Nanobody side chains at a glyoxalase interface

The most distinctive residue of this site is an aspartate at the end of a strand, just before a short glycine-cysteine loop, with tyrosines and a tryptophan close by. The target is a bacterial glyoxalase, and the binder is a nanobody.

Target sequence: MRIGFVRVFVSDFKKSIEFYTRTLGMELDYTDGCYWAQFKSGDDVSLAIESCEPARMEEGSKLVGRFVGVTLLVEDISKTYTQLCDKQVEFTGPPEKQSWGGTLAHFKDPSGNVLTIMESKS

Starting nanobody: EVQLVESGGGLVEAGGSLRLSCVASGLDLSNYGLAWFRQVPGQEREFVSHIGAKIGRTYYADSVKGRFTISRDNAKNAMYLQMNELKPDDTAVYYCAAYDITKPYTGDEDDYDFWGQGTQVTVSS

A model of the two together, with the target as the first chain:
Amino acid sequence: MRIGFVRVFVSDFKKSIEFYTRTLGMELDYTDGCYWAQFKSGDDVSLAIESCEPARMEEGSKLVGRFVGVTLLVEDISKTYTQLCDKQVEFTGPPEKQSWGGTLAHFKDPSGNVLTIMESKS
Amino acid sequence: EVQLVESGGGLVEAGGSLRLSCVASGLDLSNYGLAWFRQVPGQEREFVSHIGAKIGRTYYADSVKGRFTISRDNAKNAMYLQMNELKPDDTAVYYCAAYDITKPYTGDEDDYDFWGQGTQVTVSS
């Protein structure tokens, strides 16, 4: 048994696929209709976005717009934050160093889901 | 040369059934998402159904949900649409379409790389 996917539920698939590919710069692995897009992460756990439009909006609506617990690692959080702000990405605040030593910031996707970037210098 | 060829259309009485087939040549459908669209002359194309390539989830327009069933057979390089409880409003030219799953997909008609020539379905009242 291994973790295969982390699923982020979205309300507007068209806006979402543009956001995750063009705005966030994630590389598309594949799409499966206007309902599923999976992004490359090598041999690691895959991030996917899922929409129930038009057939399943009601079931997915309670899972949309939540804190999803996904953390994206970046080499330079200040630079990434500035670049994403220039692209009109909504952050809940600027990058802040945590008491445990990590530096992170939270942002919203087009569906109101909250994701996290965290600095991971090599 | 890539070709998608629909078959199985025809004239049927209301309440009847038809099964459409779409067979590909020059293309391995296993790497393509597949859909059926339909068009009445003078109207925009209407989405009917979609089946994914990897996960294989199926999706239907509300107007056909519960009556139509999409399926695929990658070994035969084919897709099917079983149409039950046909209504006069289902009268249209039916097209199969394929899109490359490695490209960004937004659900627009323009995202589909290949289209068939269409097959006529006529439902008499």
């Amino acid at each position: 048994m291994r973790i295969g996917f982390v699923r982020v539920f979205v309300s507007d698939f068209k806006k979402s696929i543009e956001f995750y590919t063009r705005t966030l710069g994630m590389e598309l692995d594949y799409t499966d209709g206007c309902y599923w897009a999976q992004f490359k992460s090598g041999d690691d756990v895959s991030l996917a976005i899922e929409s129930c439009e038009p057939a399943r909006m009601e079931e997915g609506s309670k899972l949309v717009g939540r804190f999803v617990g996904v953390t994206l690692l970046v080499e330079d959080i200040s630079k990434t934050y500035t670049q994403l702000c220039d692209k009109q990405v909504e952050f809940t605040g600027p990058p802040e160093k945590q008491s445990w030593g990590g530096t992170l910031a939270h942002f919203k996707d087009p569906s109101g889901n909250v994701l996290t970037i965290m600095e991971s210098k090599s | 040369e890539v070709q998608l060829v629909e078959s199985g259309g025809g004239l049927v009485e209301a309440g009847g059934s038809l099964r459409l087939s779409c067979v590909a040549s020059g293309l391995d459908l296993s790497n393509y998402g597949l859909a059926w669209f339909r068009q009445v002359p003078g109207q925009e194309r209407e989405f009917v159904s979609h089946i994914g390539a990897k996960i294989g989830r199926t999706y239907y327009a509300d107007s056909v949900k519960g009556r139509f069933t999409i399926s695929r057979d990658n070994a035969k390089n084919a897709m099917y649409l079983q149409m039950n409880e046909l209504k006069p409003d289902d009268t249209a030219v039916y097209y199969c379409a394929a899109y490359d799953i490695t490209k960004p997909y937004t659900g627009d008609e323009d995202d589909y790389d290949f289209w068939g020539q269409g097959t006529q379905v006529t439902v008499s009242s």

All structures and binding effects here were computed, so none should be taken as an experimental result. Numbering runs sequentially along each chain, without an antibody scheme.

In the starting model, the nanobody's CDR2 backbone hydrogen bonded to that aspartate, target D32, while its CDR3 lay along target L28, Y30, T31, G33 and C34. Each variant was made from, and compared with, the best design up to that point, which I'll call the working design.

Y105->K, in CDR3, was predicted to strengthen binding. The tyrosine had rested against target T31, G33 and C34, whereas the lysine hydrogen bonded to T31 through its backbone. The pose shifted: binder F47 reached target Y35, binder H50 bonded to D32, and binder I55 met target F5, while some CDR3 contacts disappeared. Losing the ring may have let the nanobody settle differently, since no new salt bridge from the lysine appeared. The swap was kept.

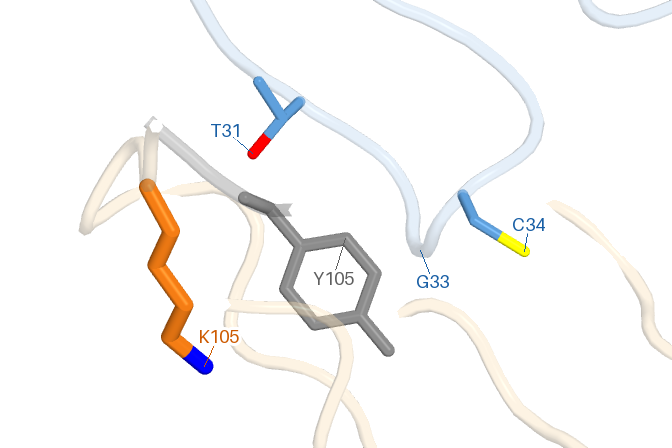
Y105->K beside target T31, G33 and C34, with the old side chain gray, the new one orange and target residues blue. Only one of the repeated predictions is pictured each time, with dashes for its possible hydrogen bonds; only those that persist from model to model count as bonds in the text.

I101->F, also in CDR3, was predicted to weaken binding sharply. Isoleucine had fitted against target Y30, T31 and D32, and with phenylalanine the model found no reliable placement for the nanobody. A rigid ring was probably a poor fit so close to the strand.

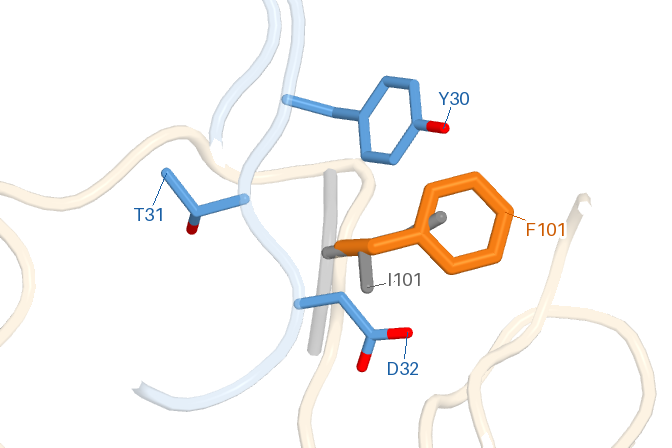
I101->F with target Y30, T31 and D32.

Swapping R57->Q and Y59->W together in CDR2 strengthened predicted binding. The arginine had formed a salt bridge with target E50, but it also sat near the positive charges of target R7 and R56. Glutamine kept a hydrogen bond to E50, plausibly without that repulsion. At 59, tyrosine had touched target Y35 and R56 and bonded to E50; tryptophan lay against Y35 and E50 and bonded to the backbone of target S51. Both swaps entered the working design, with their separate contributions unknown.

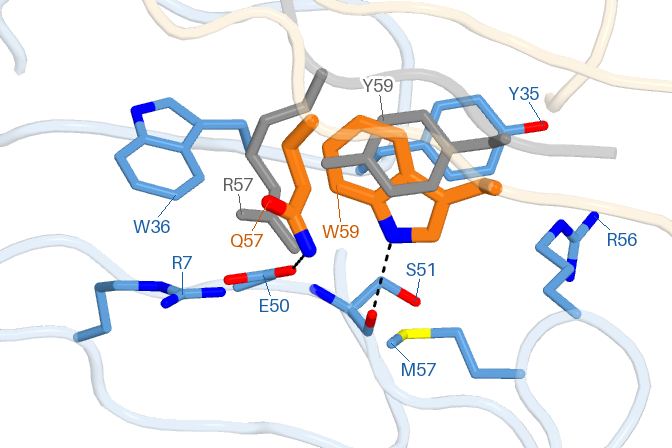
R57->Q and Y59->W among target R7, Y35, W36, E50, S51 and R56.

The CDR3 combination Y99->G, I101->L and G107->R was predicted to weaken binding greatly, and it gave no trustworthy pose. Y99 had hydrogen bonded to target T31 and covered D32 and G33, which glycine has no side chain to do. I101 had lain along the same strand, and G107 had only grazed target C34. Any of these swaps could have been responsible.

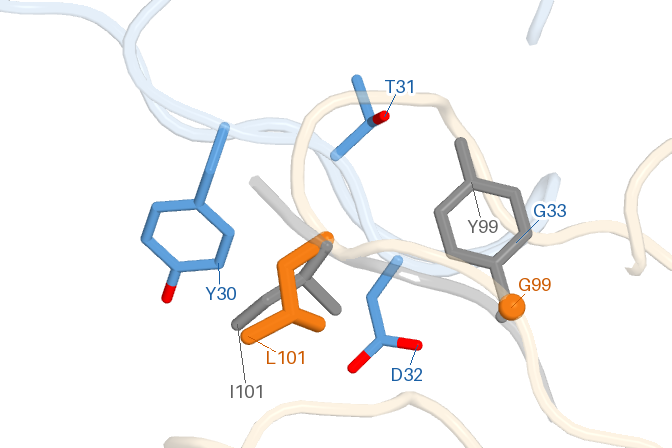
Y99->G and I101->L laid onto the earlier design's pose, with target Y30, T31, D32 and G33.

With A53->Y and I55->M in CDR2, predicted binding weakened steeply. Position 53 kept its backbone bond to target D32, and methionine added target R7 to the F5 and W36 that isoleucine had touched. Elsewhere, binder K105 lost its backbone bond to T31. These modest changes did not explain so large a drop.

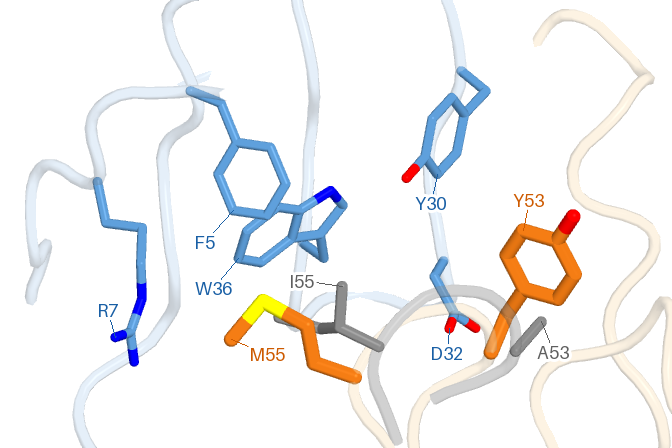
A53->Y and I55->M near target F5, R7, Y30, D32 and W36.

I101->L on its own was predicted to weaken binding severely. Isoleucine's fit along target Y30, T31 and D32 gave way to a complex the model could not settle. Leucine is the same size but branches one carbon farther out, so this position seemed to depend on shape as well as hydrophobicity. This swap alone could have accounted for the result of the earlier CDR3 combination.

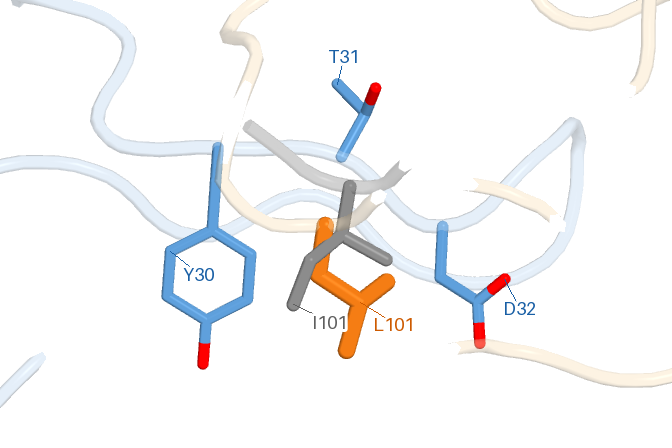
I101->L against target Y30, T31 and D32.

Stronger binding was predicted for Q57->S, Y99->W and E109->Y together. Serine preserved the hydrogen bond to target E50 with a shorter side chain. Tryptophan still covered target D32 and G33, but bonded to the backbone of T31, a job suited to its ring NH. At CDR3 position 109, tyrosine only brushed target C34, where glutamate had made firmer contact. Binder F47, K54 and I55 also gained contacts with target P54, W36 and R7, respectively. The swaps were carried forward as a set, with none individually credited.

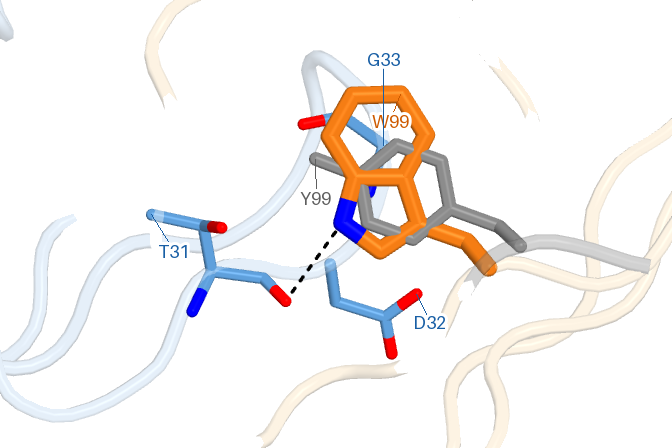
Y99->W with target T31, D32 and G33.

Y109->N weakened binding in the prediction. The tyrosine had skimmed target C34, and asparagine skimmed C34 and Y35, so little changed locally. However, the contacts just gained by binder F47, K54 and I55 vanished, suggesting that this position influenced how the whole nanobody sat.

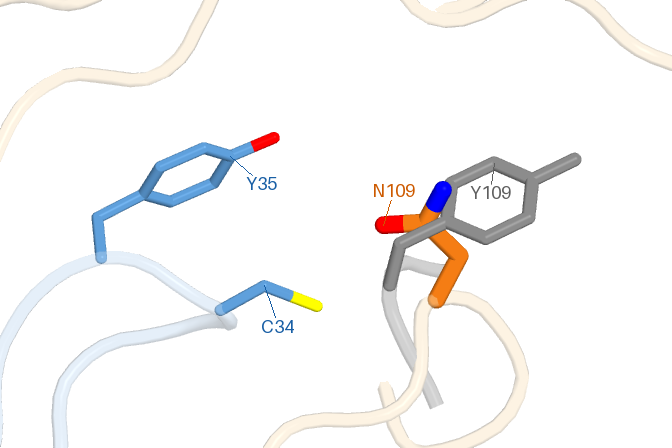
Y109->N near target C34 and Y35.

For G52->K in CDR2, the model predicted much weaker binding and offered no dependable pose. Glycine had made only glancing contact with target D32. Lysine might look like a natural partner for an aspartate, but there was probably no room for it where the CDR2 backbone already approached D32 so closely.

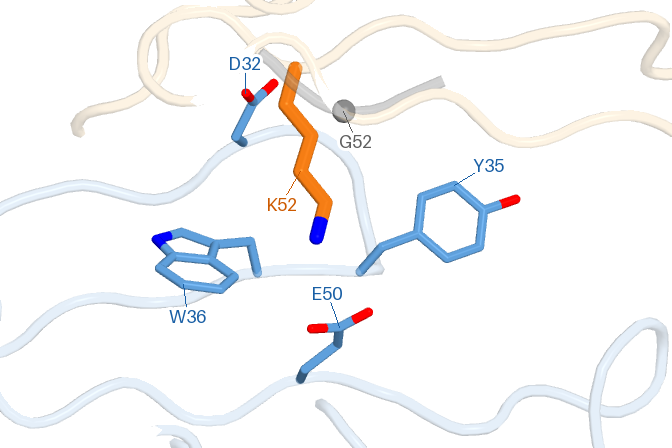
G52->K with target D32, Y35, W36 and E50.

P104->A and G107->Y, both in CDR3, were predicted to weaken binding. Proline had lain across target L28, D29 and Y30, while alanine retained only L28. Tyrosine at 107 made no more use of target C34 than glycine had. Binder F47 and K54 lost target P54 and W36, and binder K65 lost a bond to the backbone of target R56. The added bulk bought no new contact, though either swap might have caused the decline.

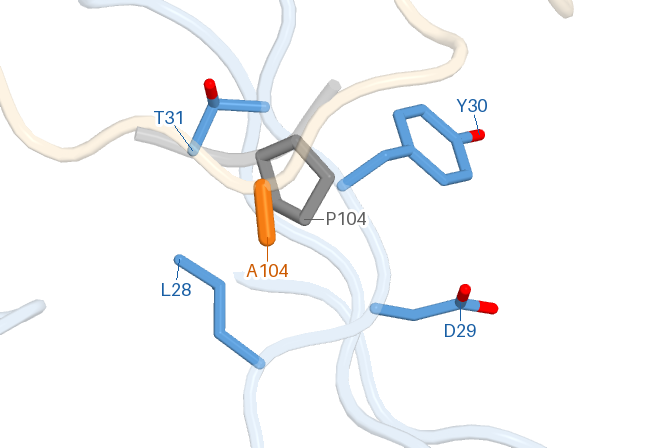
P104->A beside target L28, D29, Y30 and T31.

Pairing P104->A with D108->P was predicted to strengthen binding. Alanine only grazed the target stretch from L28 to T31. The aspartate had been loosely near target K14 and C34, and its replacement made no lasting contact. The gain appeared next door, where binder Y109 settled against target F13, G33 and C34, although a few contacts elsewhere were lost. Proline restricts the backbone, so moving it along CDR3 may have reshaped the loop and presented Y109 better. Both swaps joined the working design.

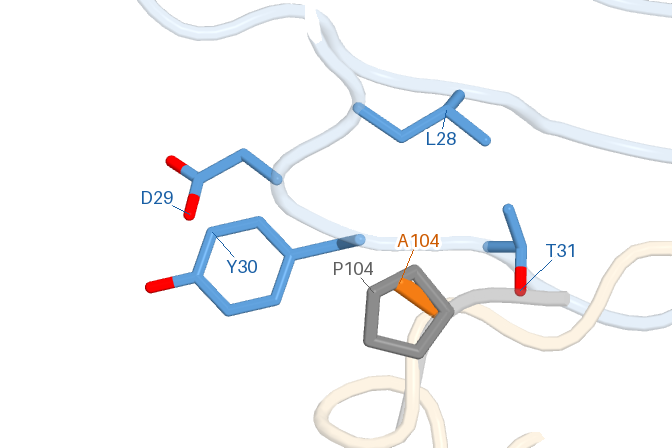
P104->A alongside target L28, D29, Y30 and T31.

Predicted binding weakened drastically with S57->N, W99->G and Y112->L, and no credible pose emerged. Serine had bonded to target E50, tryptophan had bonded to T31 and covered D32 and G33, and Y112 had been at the fringe of target Y35. Losing the tryptophan was a plausible cause, but glycine at 99 had again arrived with other swaps.

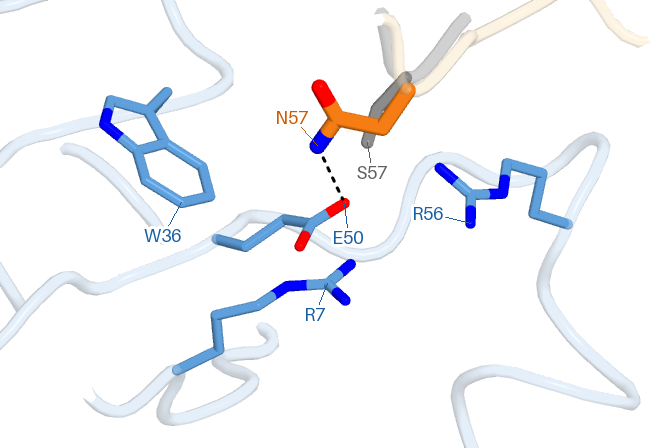
S57->N among target R7, W36, E50 and R56.

W59->Y combined with I101->V was predicted to weaken binding by a wide margin. Tyrosine kept contact with target Y35 and reached E53, but bonded to E50 instead of the S51 backbone. Valine still touched target Y30 and D32, yet lost isoleucine's contact and backbone bond with T31, which bonded to binder K103 instead. Both loops had changed their hold, so the cause was ambiguous.

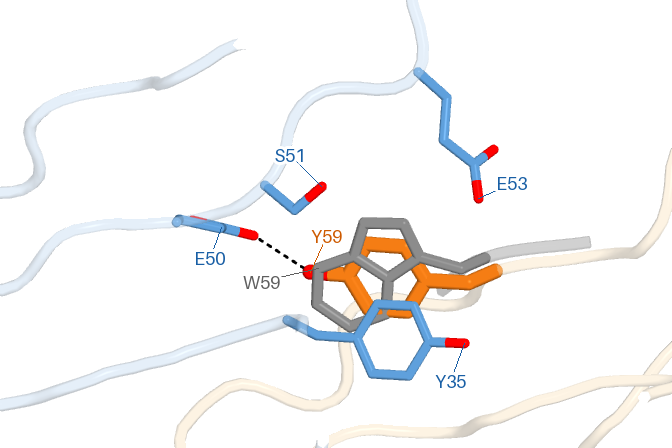
W59->Y with target Y35, E50, S51 and E53.

A53->Y alone weakened predicted binding. It kept alanine's backbone bond to target D32 and added contact with Y30. Meanwhile, binder K54 and T102 lost Y30, and binder I101 lost its backbone bond to T31. The new ring apparently gained its contact at its neighbors' expense.

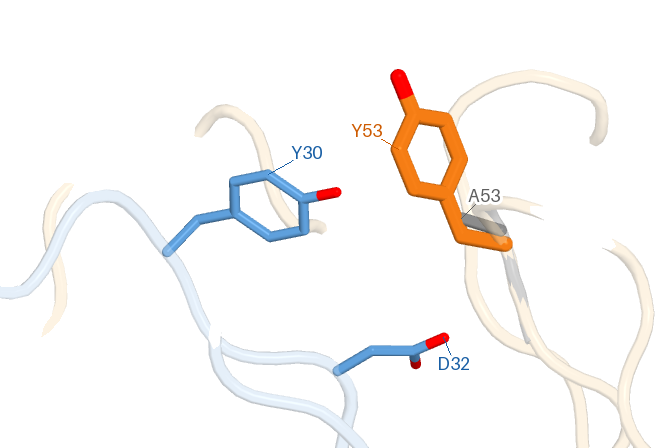
A53->Y next to target Y30 and D32.

By itself, W59->Y was predicted to weaken binding greatly. Tyrosine again touched target Y35 and bonded to E50, giving up tryptophan's close fit against E50 and its bond to the S51 backbone. Binder I101 also lost its hold on T31, even with isoleucine retained. The larger ring thus seemed to help seat the whole interface, and the earlier drop could not be pinned on valine.

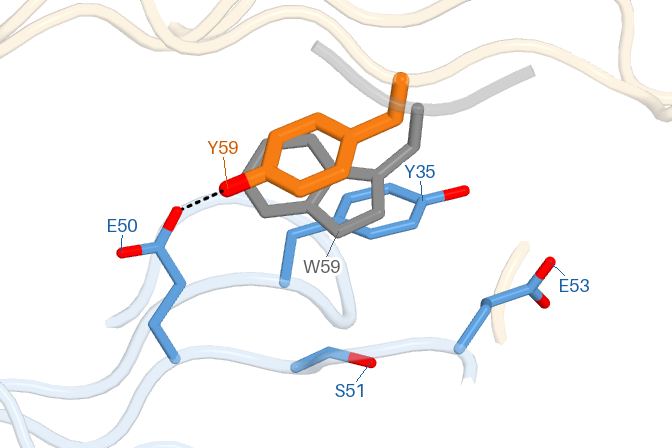
W59->Y beside target Y35, E50, S51 and E53.

T106->M with Y109->D left predicted binding essentially unchanged. In CDR3, methionine made firm contact with target I17 and L28, which threonine had only brushed. Aspartate kept target C34 but gave up the tyrosine's contacts with F13 and G33. A hydrophobic gain may have offset a hydrophobic loss, and the working design stayed as it was.

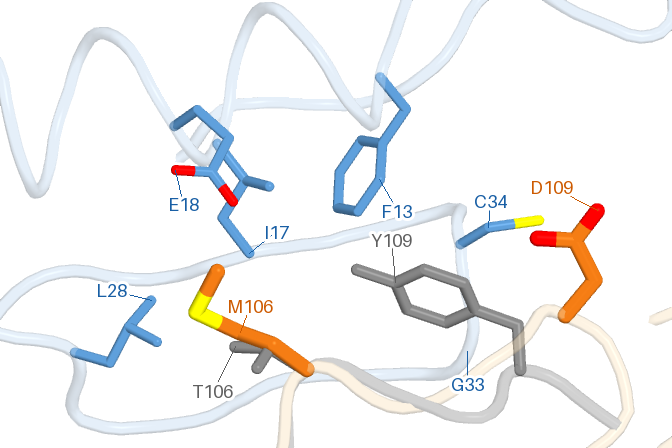
T106->M and Y109->D near target F13, I17, L28, G33 and C34.

The best design overall was the one obtained by adding P104->A and D108->P. It also carried R57->S, Y59->W, Y99->W, Y105->K and E109->Y. It was predicted to bind far more strongly than the starting nanobody, with a confidently modelled interface.

Final nanobody: EVQLVESGGGLVEAGGSLRLSCVASGLDLSNYGLAWFRQVPGQEREFVSHIGAKIGSTWYADSVKGRFTISRDNAKNAMYLQMNELKPDDTAVYYCAAWDITKAKTGPYDDYDFWGQGTQVTVSS

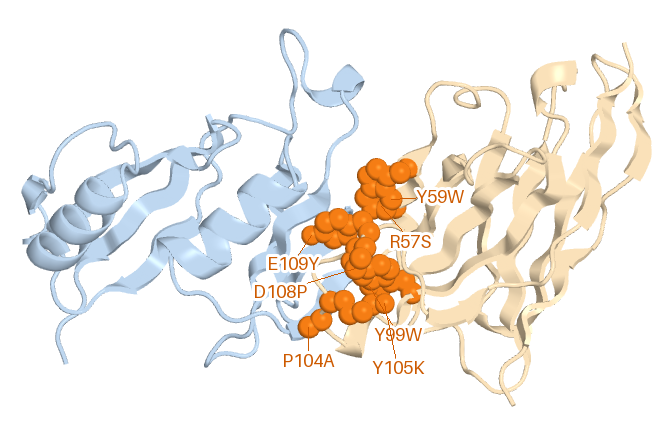
The final complex, with the target pale blue, the binder pale orange and side chains that differ from the start as orange spheres.

For this target, the predictions favored a close fit around Y30 to G33, held by backbone hydrogen bonds from binder positions 53, 101 and 105. The clearest side-chain preferences were isoleucine at binder 101, tryptophan at 59 against target Y35, E50 and S51, and small residues at 52 and 53. Lysine was favored over tyrosine at 105. With less certainty, the models favored an aromatic at 99 over target D32 and G33, a neutral hydrogen bonding residue at 57 facing E50, and proline at 108 together with alanine at 104. Tyrosine suited 109, although aspartate was tolerated there alongside methionine at 106. They argued against adding bulk beside target D32, putting leucine or phenylalanine at binder 101, shrinking the ring at 59 and, tentatively, removing the side chain at 99.